# Exploring an antibody interface with a DUF86 domain-containing protein

The starting design is an antibody Fv that sits against helices and loops of a bacterial DUF86 domain-containing protein.

Target: MEKKDVKHLRNMLEGAKDGVGFSKNRTRTDLDGDRQLTLSLLKSLEMIGMAAARVSKTCQNGCEPIPWKQVIEMKQQVVHTYWEIDRDWVWDRITRDLPPLIEALENVLASEGD

Starting design: VH: QVQLQESGAEVMKPGASVKISCKATGYTFTNYNMEWVKQRPGHGLEWIGEISALIGKLYYNEKFKGKATFTADTSSNTAYMQLSSLTSEDSAVYYCARLNSRDDYWGQGTTLTVSS VL: DIELTQSPATLSVTPGDSVSLSCRASQSVRDDLHWYQQKSHESPRLLIKYISQSISGIPSRFSGSGSGTDFTLSINSVETEDFGMYFCQQGEGYPLTFGGGTKLEIK

Computed backbone of the complex, before any changes:
């Protein structure tokens, strides 16, 4: 695996951990009254998609448990909905999808001796 | 408009397998979690499991592990649930649903009857 | 598993009455508690999400309240179309669970 791809995978992992961390001890209802939290969660999702887009096709093909098209498209979904935020969608991505993504990334990175 | 369309009612013999389909129209179903729910008279609603949106991870209620198997065909926007080794306890109405989103959506239900 | 206990099992009321349906969780579900209506031979329909949030197309006579482990669905001035089954559902923990239901019926 190329060193550049390892860096981008780690950036994805950091973004995913940030999103989960920002939501710790929070609730879905908190997003209705806390714009700073909402924007931080949106930014976390955007950063994951941006980092994923920089991972080479060769690495993507070697990491097929990760649904690369869907993860990369997440940045576009966040940008297009920035002014009309679907807080349910954001909350579900953070709380339901990021934990298994973290697990998948940690498994892929374990072979790199981190 | 958003719609979840399930396959039609099934009558099956004990020991057989059945595959229930759930076709989504009006949205890309991989952008939202898809849930499967069982309803028997007198037993209320039981969550069977879900396919998570982004990663497609399969979560099964422990009660249904080995009984239910989820698959999906993204090209046809269709989710599937296979029930194996059918018994009379599997006779129920089965729903696919998009729960806990801005608006919820349910399939019309698939009635499964298992009888000899 | 997080158990949801609904009470009463059956409410017999006259149209125009105001009623409250109870849902109690075996442990905190935070705000991840939702209410569904199911009429005979129909799929469930979401009435209230996240304790008290309204749903487009649901009459304003439906409202929710509560926190943590104790939740209430209120129906102000029941109409004949409201008779049926009512379920609470929690999304805080896997497996997702539903309450046993409350049947609202005409007296």
């Amino acid at each position: 695996m190329e060193k550049k791809d390892v860096k981008h995978l780690r950036n994805m992992l950091e973004g995913a951990k940030d999103g989960v961390g920002f939501s710790k001890n929070r609730t879905r209802t908190d997003l209705d009254g806390d714009r700073q939290l909402t924007l931080s969660l949106l930014k976390s999702l955007e950063m994951i998609g941006m980092a994923a887009a920089r991972v080479s096709k060769t690495c993507q093909n070697g990491c097929e448990p990760i649904p690369w098209k869907q993860v990369i498209e997440m940045k576009q979904q966040v940008v297009h909905t920035y002014w009309e935020i679907d807080r349910d969608w954001v909350w579900d991505r953070i709380t339901r999808d990021l934990p298994p993504l973290i697990e998948a990334l940690e498994n892929v990175l374990a072979s790199e001796g981190d | 408009q958003v719609q979840l369309q399930e396959s039609g009612a099934e009558v099956m013999k004990p020991g057989a397998s059945v595959k229930i389909s759930c076709k989504a129209t009006g949205y890309t179903f991989t952008n939202y979690n898809m849930e499967w729910v069982k309803q028997r008279p007198g037993h209320g609603l039981e969550w069977i499991g879900e396919i998570s949106a982004l990663i497609g991870k399969l979560y099964y209620n422990e009660k249904f592990k080995g009984k239910a198997t989820f698959t999906a065909d993204t090209s046809s926007n269709t989710a599937y649930m296979q029930l194996s080794s059918l018994t009379s306890e599997d006779s129920a109405v089965y729903y696919c649903a998009r729960l806990n989103s801005r608006d919820d959506y349910w399939g019309q239900g698939t009635t499964l009857t298992v009888s000899s | 598993d997080i158990e949801l206990t609904q009470s009463p099992a059956t409410l017999s009321v006259t149209p125009g009455d105001s009623v409250s349906l109870s849902c109690r969780a075996s442990q905190s579900v935070r705000d991840d508690l939702h209410w569904y209506q199911q009429k005979s031979h129909e799929s469930p329909r979401l009435l209230i999400k996240y304790i008290s949030q309204s749903i487009s197309g649901i009459p304003s006579r439906f409202s929710g309240s509560g926190s943590g482990t104790d939740f209430t669905l209120s129906i102000n001035s029941v109409e004949t179309e409201d008779f049926g089954m009512y379920f609470c559902q929690q999304g805080e923990g896997y497996p997702l669970t539903f309450g046993g239901g409350t049947k609202l019926e005409i007296k």

Every structure and outcome here comes from computation, not measurement. Residues are numbered sequentially along each chain, without an antibody numbering scheme.

In CDR-H2, heavy L54 and I55 cover a largely nonpolar patch that includes target P67, V71, P100 and L101. Heavy E50, light G91 and light Y94 converge on target R96, while heavy R102 and light K49 meet the acidic stretch around target D86 and D88. CDR-L1 and CDR-L2 lie along target R26 to D32. Each mutant is made from the best design so far, called the working design, and compared with it.

## Heavy L54->F

Q: Would heavy L54->F help or hurt the interaction with the target?

A: It is predicted to hurt. Leucine nestles against target Q70, V71, M74 and D97, and its backbone hydrogen-bonds to D97. The mutant cannot be placed reliably, so its contacts are unknown. A rigid ring may fit this spot less well than a smaller, branched side chain.

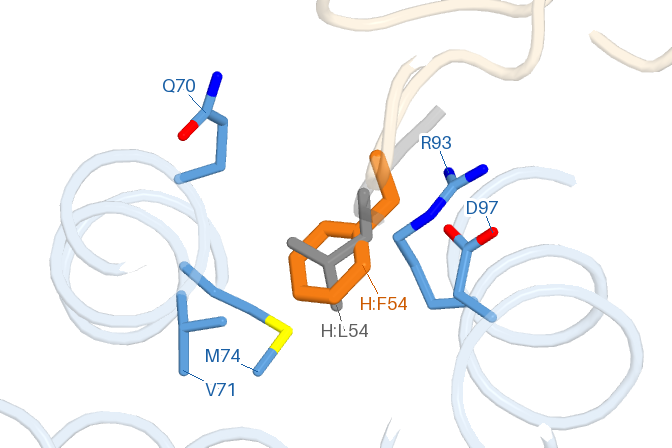
Heavy L54->F near target Q70, V71, M74 and D97, with the old side chain gray, the new one orange and target residues blue. The close-ups each come from a single predicted structure, whose polar contacts are dashed; only those that persist from model to model count as bonds in the text.

## Light G91->A

Q: Were the binder to carry light G91->A, how would it fare against the working design?

A: Likely on par. Both residues hydrogen-bond to target R96 through the backbone. The added methyl group seems to be accommodated without contributing anything, and glycine stays.

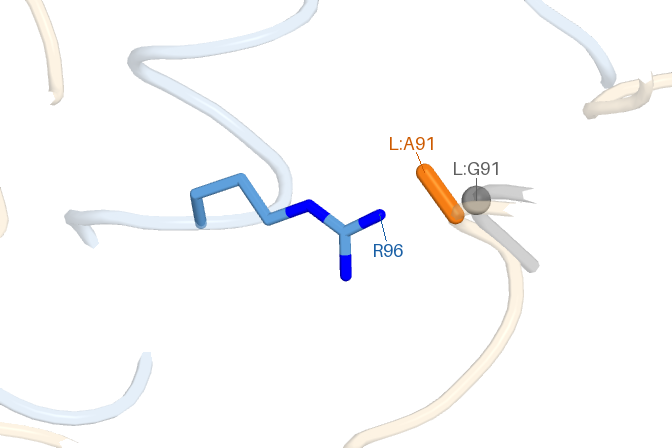
Light G91->A beside target R96.

## Light Y94->W

Q: Does light Y94->W damage the interface?

A: Yes, predicted binding suffers greatly. Tyrosine hydrogen-bonds to target R96, whereas the mutant has no dependable placement. The larger indole may crowd the binder residues gathered around that arginine.

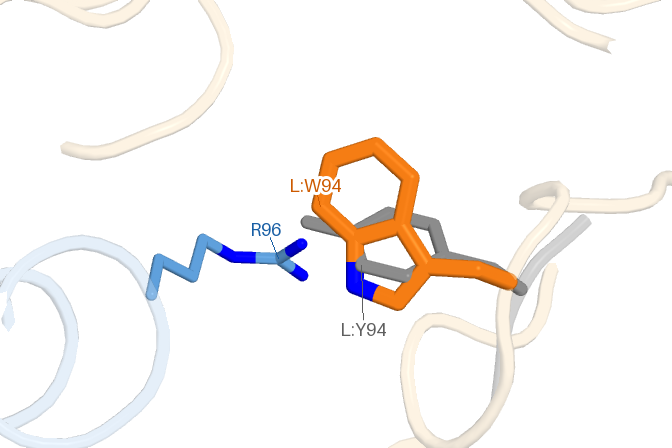
Light Y94->W beside target R96.

## Heavy Y59->P

Q: Is the heavy Y59->P mutant worse at binding than the working design?

A: Yes, it is predicted to be far worse. Tyrosine only grazes target R96 and P100, so direct contacts explain little, and how the mutant sits is uncertain. Proline restricts the backbone and lacks an amide hydrogen, which could distort the strand supporting CDR-H2.

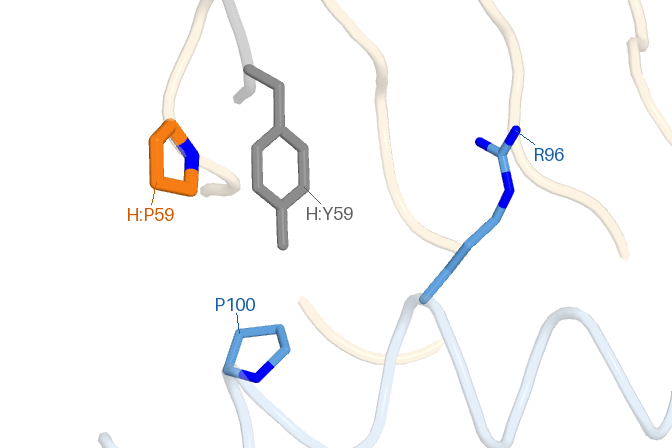
Heavy Y59->P with target R96 and P100.

## Heavy I55->F

Q: Would heavy I55->F help or hurt?

A: Neither, really, in the prediction. Phenylalanine covers target P67, P100 and L101 as isoleucine does. Elsewhere, hydrogen bonds from heavy N33 to target R93 and heavy S52 to target D97 disappear, as does the contact of heavy L54 with target M74. The patch appears to accept either hydrophobic residue, and isoleucine stays.

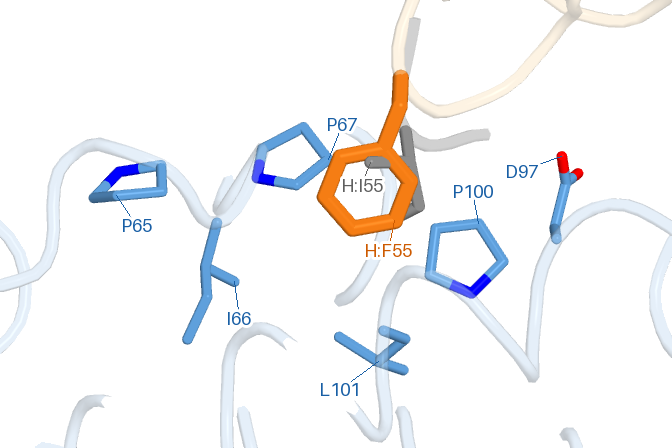
Heavy I55->F with target P67, P100 and L101.

## Light D31->A

Q: How would a binder carrying light D31->A compare with the working design?

A: It would likely fare worse. Aspartate rests against target T27 and hydrogen-bonds to both the backbone and side chain of target T29. The mutant's position is unresolved, but a methyl group cannot accept those bonds, which plausibly explains the decline.

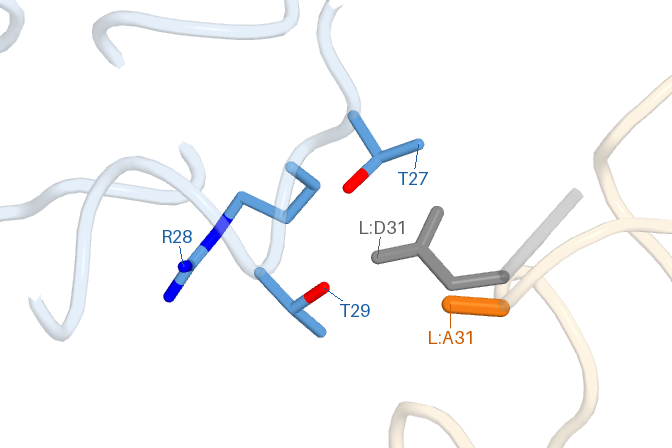
Light D31->A with target T27, R28 and T29.

## Heavy R102->S

Q: Does heavy R102->S harm the interface?

A: Yes, computed binding falls sharply. Arginine lies against target D86 and makes a backbone hydrogen bond to target D88. No trustworthy arrangement emerges with serine. It could in principle keep the backbone bond, so lost reach and positive charge beside an acidic surface are the likelier causes.

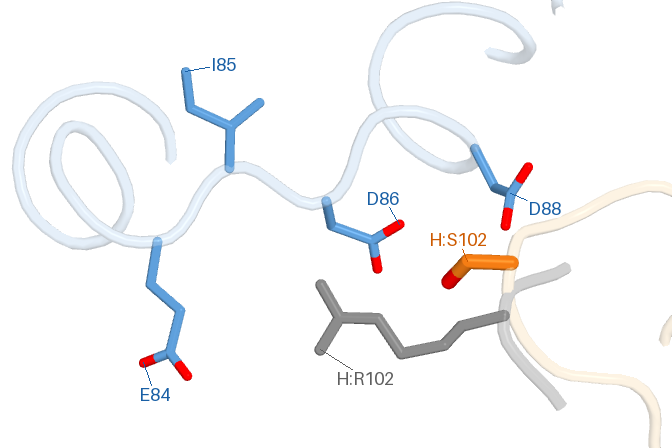
Heavy R102->S, laid onto the earlier design's pose, with target E84, I85, D86 and D88.

## Light R30->D

Q: Does the light R30->D mutant bind less well than the working design?

A: Yes, it is expected to be much worse. Arginine hydrogen-bonds to the backbone of target R26 and leans on target T27, while the mutant finds no convincing fit. Aspartate is short, negative and unable to donate that bond, and it may also repel neighboring light D31.

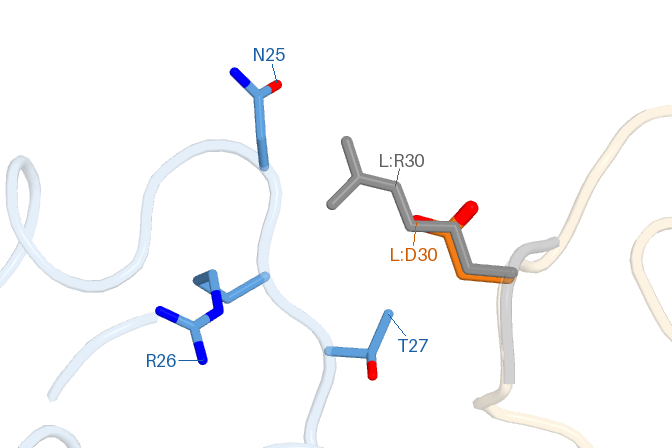
Light R30->D with target N25, R26 and T27.

## Heavy Y32->V

Q: Would heavy Y32->V strengthen or weaken the interaction?

A: It is predicted to weaken it. The tyrosine ring lies against target W89. The mutant's contacts cannot be assigned with confidence, but valine is probably too short to replace that aromatic surface.

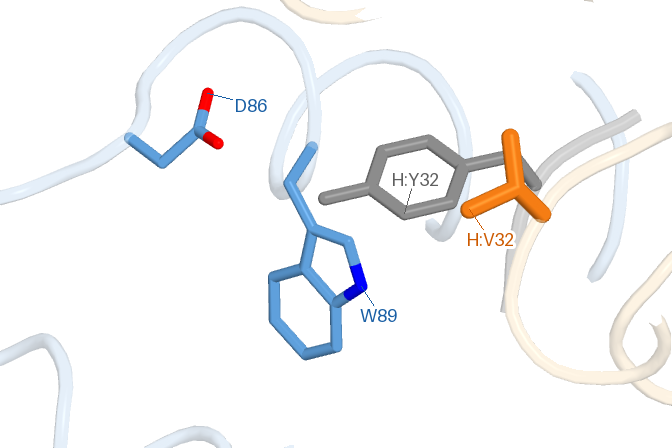
Heavy Y32->V with target D86 and W89.

## Heavy R102->K

Q: Were the binder to carry heavy R102->K, how would it fare?

A: Likely level with the working design. Lysine preserves the contact with target D86 and the backbone bond to target D88. Set beside the serine result, this suggests that a long, positive side chain is what matters. With no gain, arginine stays.

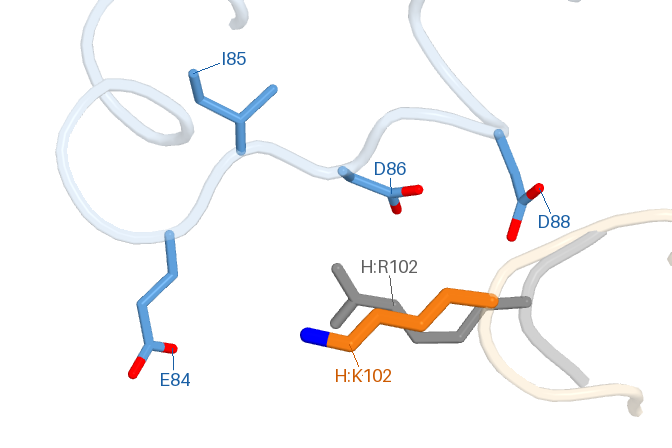
Heavy R102->K with target E84, I85, D86 and D88.

## Heavy N33->H

Q: Does heavy N33->H damage the interface?

A: No, predicted binding benefits. Asparagine hydrogen-bonds to target R93; histidine instead presses against target R96 and hydrogen-bonds to target D97. Heavy E35 gains a salt bridge to target R96, while heavy S52 loses its bond to target D97. The imidazole may suit this site by offering both a flat face and polar nitrogens. The change joins the working design.

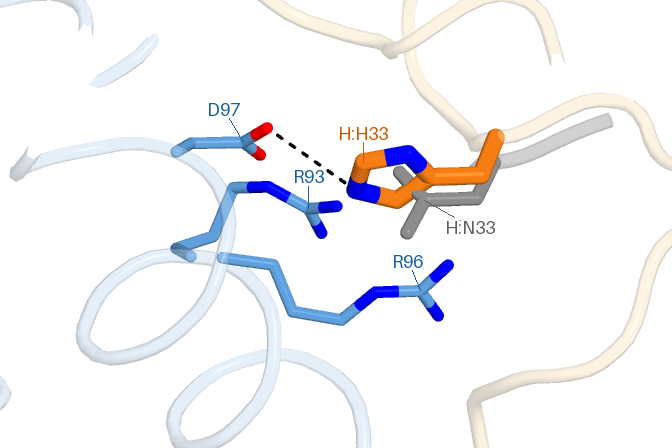
Heavy N33->H with target R93, R96 and D97.

## Light Q53->W

Q: Is the light Q53->W mutant a poorer binder than the working design?

A: Yes, by a wide predicted margin. Glutamine hydrogen-bonds to target D32, and with tryptophan the complex has no well-defined arrangement. A bulky ring probably struggles to replace a flexible amide on this polar surface.

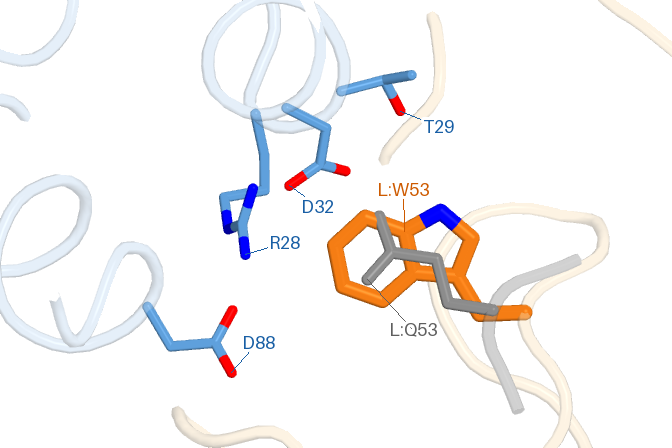
Light Q53->W with target R28, T29, D32 and D88.

## Heavy S101->N

Q: Would heavy S101->N help or hurt the interaction?

A: Neither, as modelled. Serine just brushes target D88, and asparagine makes fuller contact. However, heavy R102 loses a salt bridge to target E84 that is present in the working design. These effects may cancel, and serine stays.

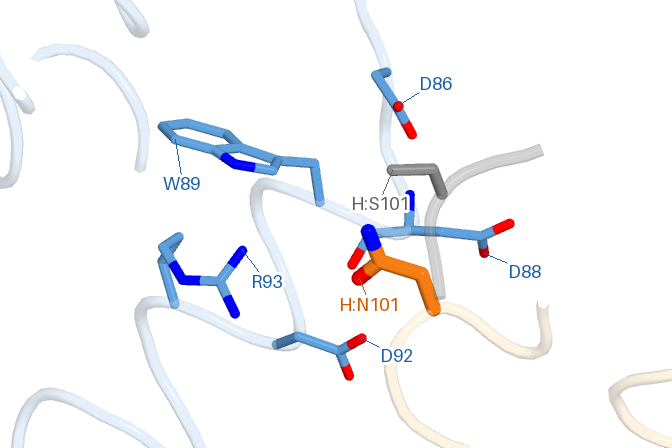
Heavy S101->N with target D86, D88, W89 and D92.

## Light R30->K

Q: How would light R30->K fare relative to the working design?

A: Likely about the same. Arginine's bond to the backbone of target R26 gives way to a lysine contact with target T27. The salt bridge from heavy K57 to target E103, present at the start but absent from the working design, returns. Given the aspartate result, length or positive charge seems more important than that particular hydrogen bond. Arginine stays.

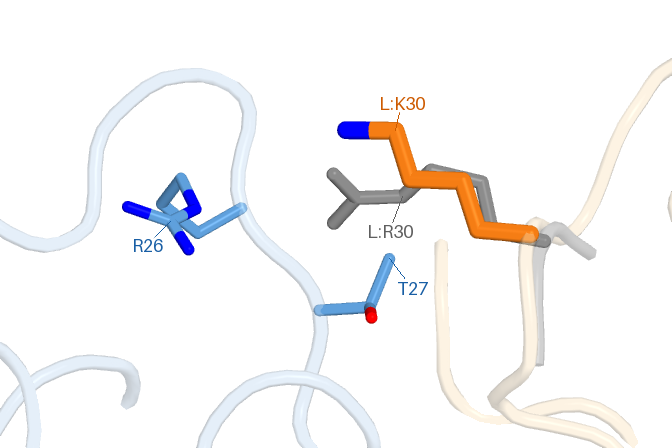
Light R30->K with target R26 and T27.

## Light Y94->H

Q: Is light Y94->H harmful to the interface?

A: No, binding is predicted to improve. In the working design tyrosine only skims target R96, and histidine has no persistent target contact. Elsewhere, the backbones of heavy L99 and S101 gain hydrogen bonds to target R96 and D92 respectively, and heavy K57 regains its salt bridge to target E103. Heavy Y32 loses contact with target W89, heavy I55 with target P67, and heavy R102 its bridge to target E84.

The benefit looks indirect. A smaller ring may let the interface settle differently, which would also fit the poor showing of tryptophan. The change is carried forward.

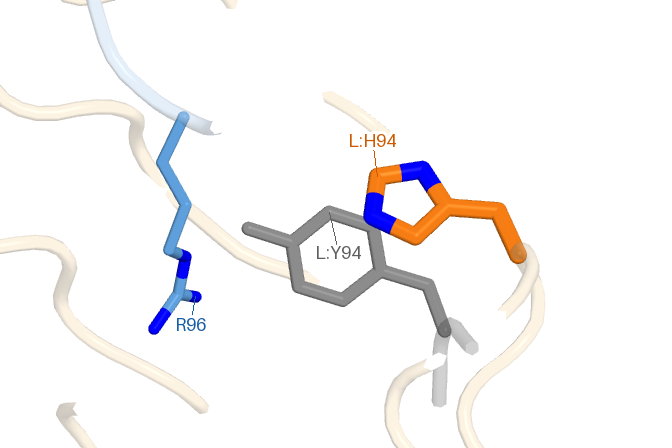
Light Y94->H with target R96.

## Light Y50->F

Q: Is the light Y50->F mutant worse at binding than the working design?

A: No, it is computed to be better, and the change is kept. Both rings rest against target R28, so the contacts do not explain the gain. Removing the hydroxyl may avoid the cost of partly burying a polar group.

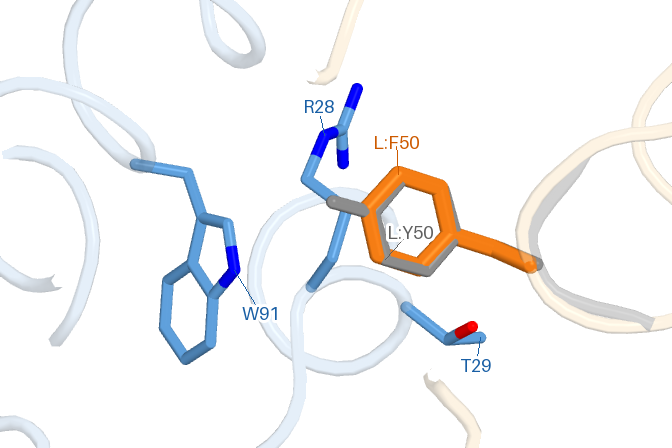
Light Y50->F with target R28, T29 and W91.

## Heavy N33->H / light Y94->H / light Y50->F

The best design overall carries these three changes. It is predicted to be far better than the start, with moderate confidence in its modelled interface.

Final design: VH: QVQLQESGAEVMKPGASVKISCKATGYTFTNYHMEWVKQRPGHGLEWIGEISALIGKLYYNEKFKGKATFTADTSSNTAYMQLSSLTSEDSAVYYCARLNSRDDYWGQGTTLTVSS VL: DIELTQSPATLSVTPGDSVSLSCRASQSVRDDLHWYQQKSHESPRLLIKFISQSISGIPSRFSGSGSGTDFTLSINSVETEDFGMYFCQQGEGHPLTFGGGTKLEIK

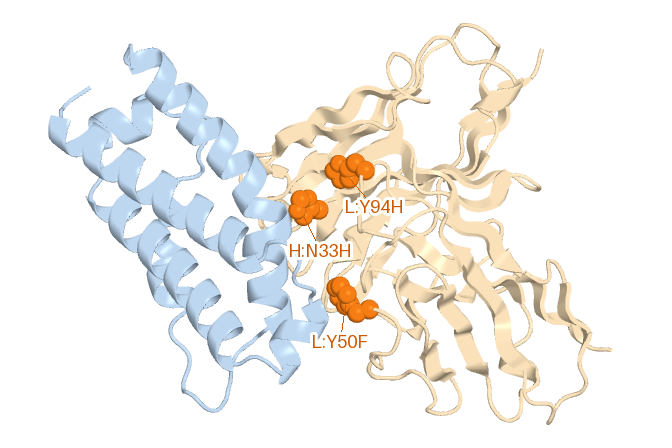
The whole final complex, with the target pale blue, the binder pale orange and side chains that differ from the start as orange spheres.

## What this target wants from a binder

The predictions favor surrounding target R96 with acidic and polar partners: salt bridges from heavy E35 and E50, the backbone of heavy L99, and heavy H33, which also bonds to target D97. Nearby, at light position 94, compact histidine is preferred to larger rings.

The acidic stretch at target D86 and D88 favors a long, positive residue at heavy position 102, alongside light K49. The nonpolar patch suits heavy L54 and either isoleucine or phenylalanine at heavy position 55. Along target R26 to T29, the predictions favor arginine or lysine at light position 30, the hydrogen-bond acceptor light D31, and the plain aromatic ring of light F50.

They argue against extra bulk at heavy position 54 or light positions 53 and 94, proline at heavy position 59, and negative charge at light position 30. Trimming heavy Y32, heavy R102 or light D31 to a small side chain is also expected to weaken binding.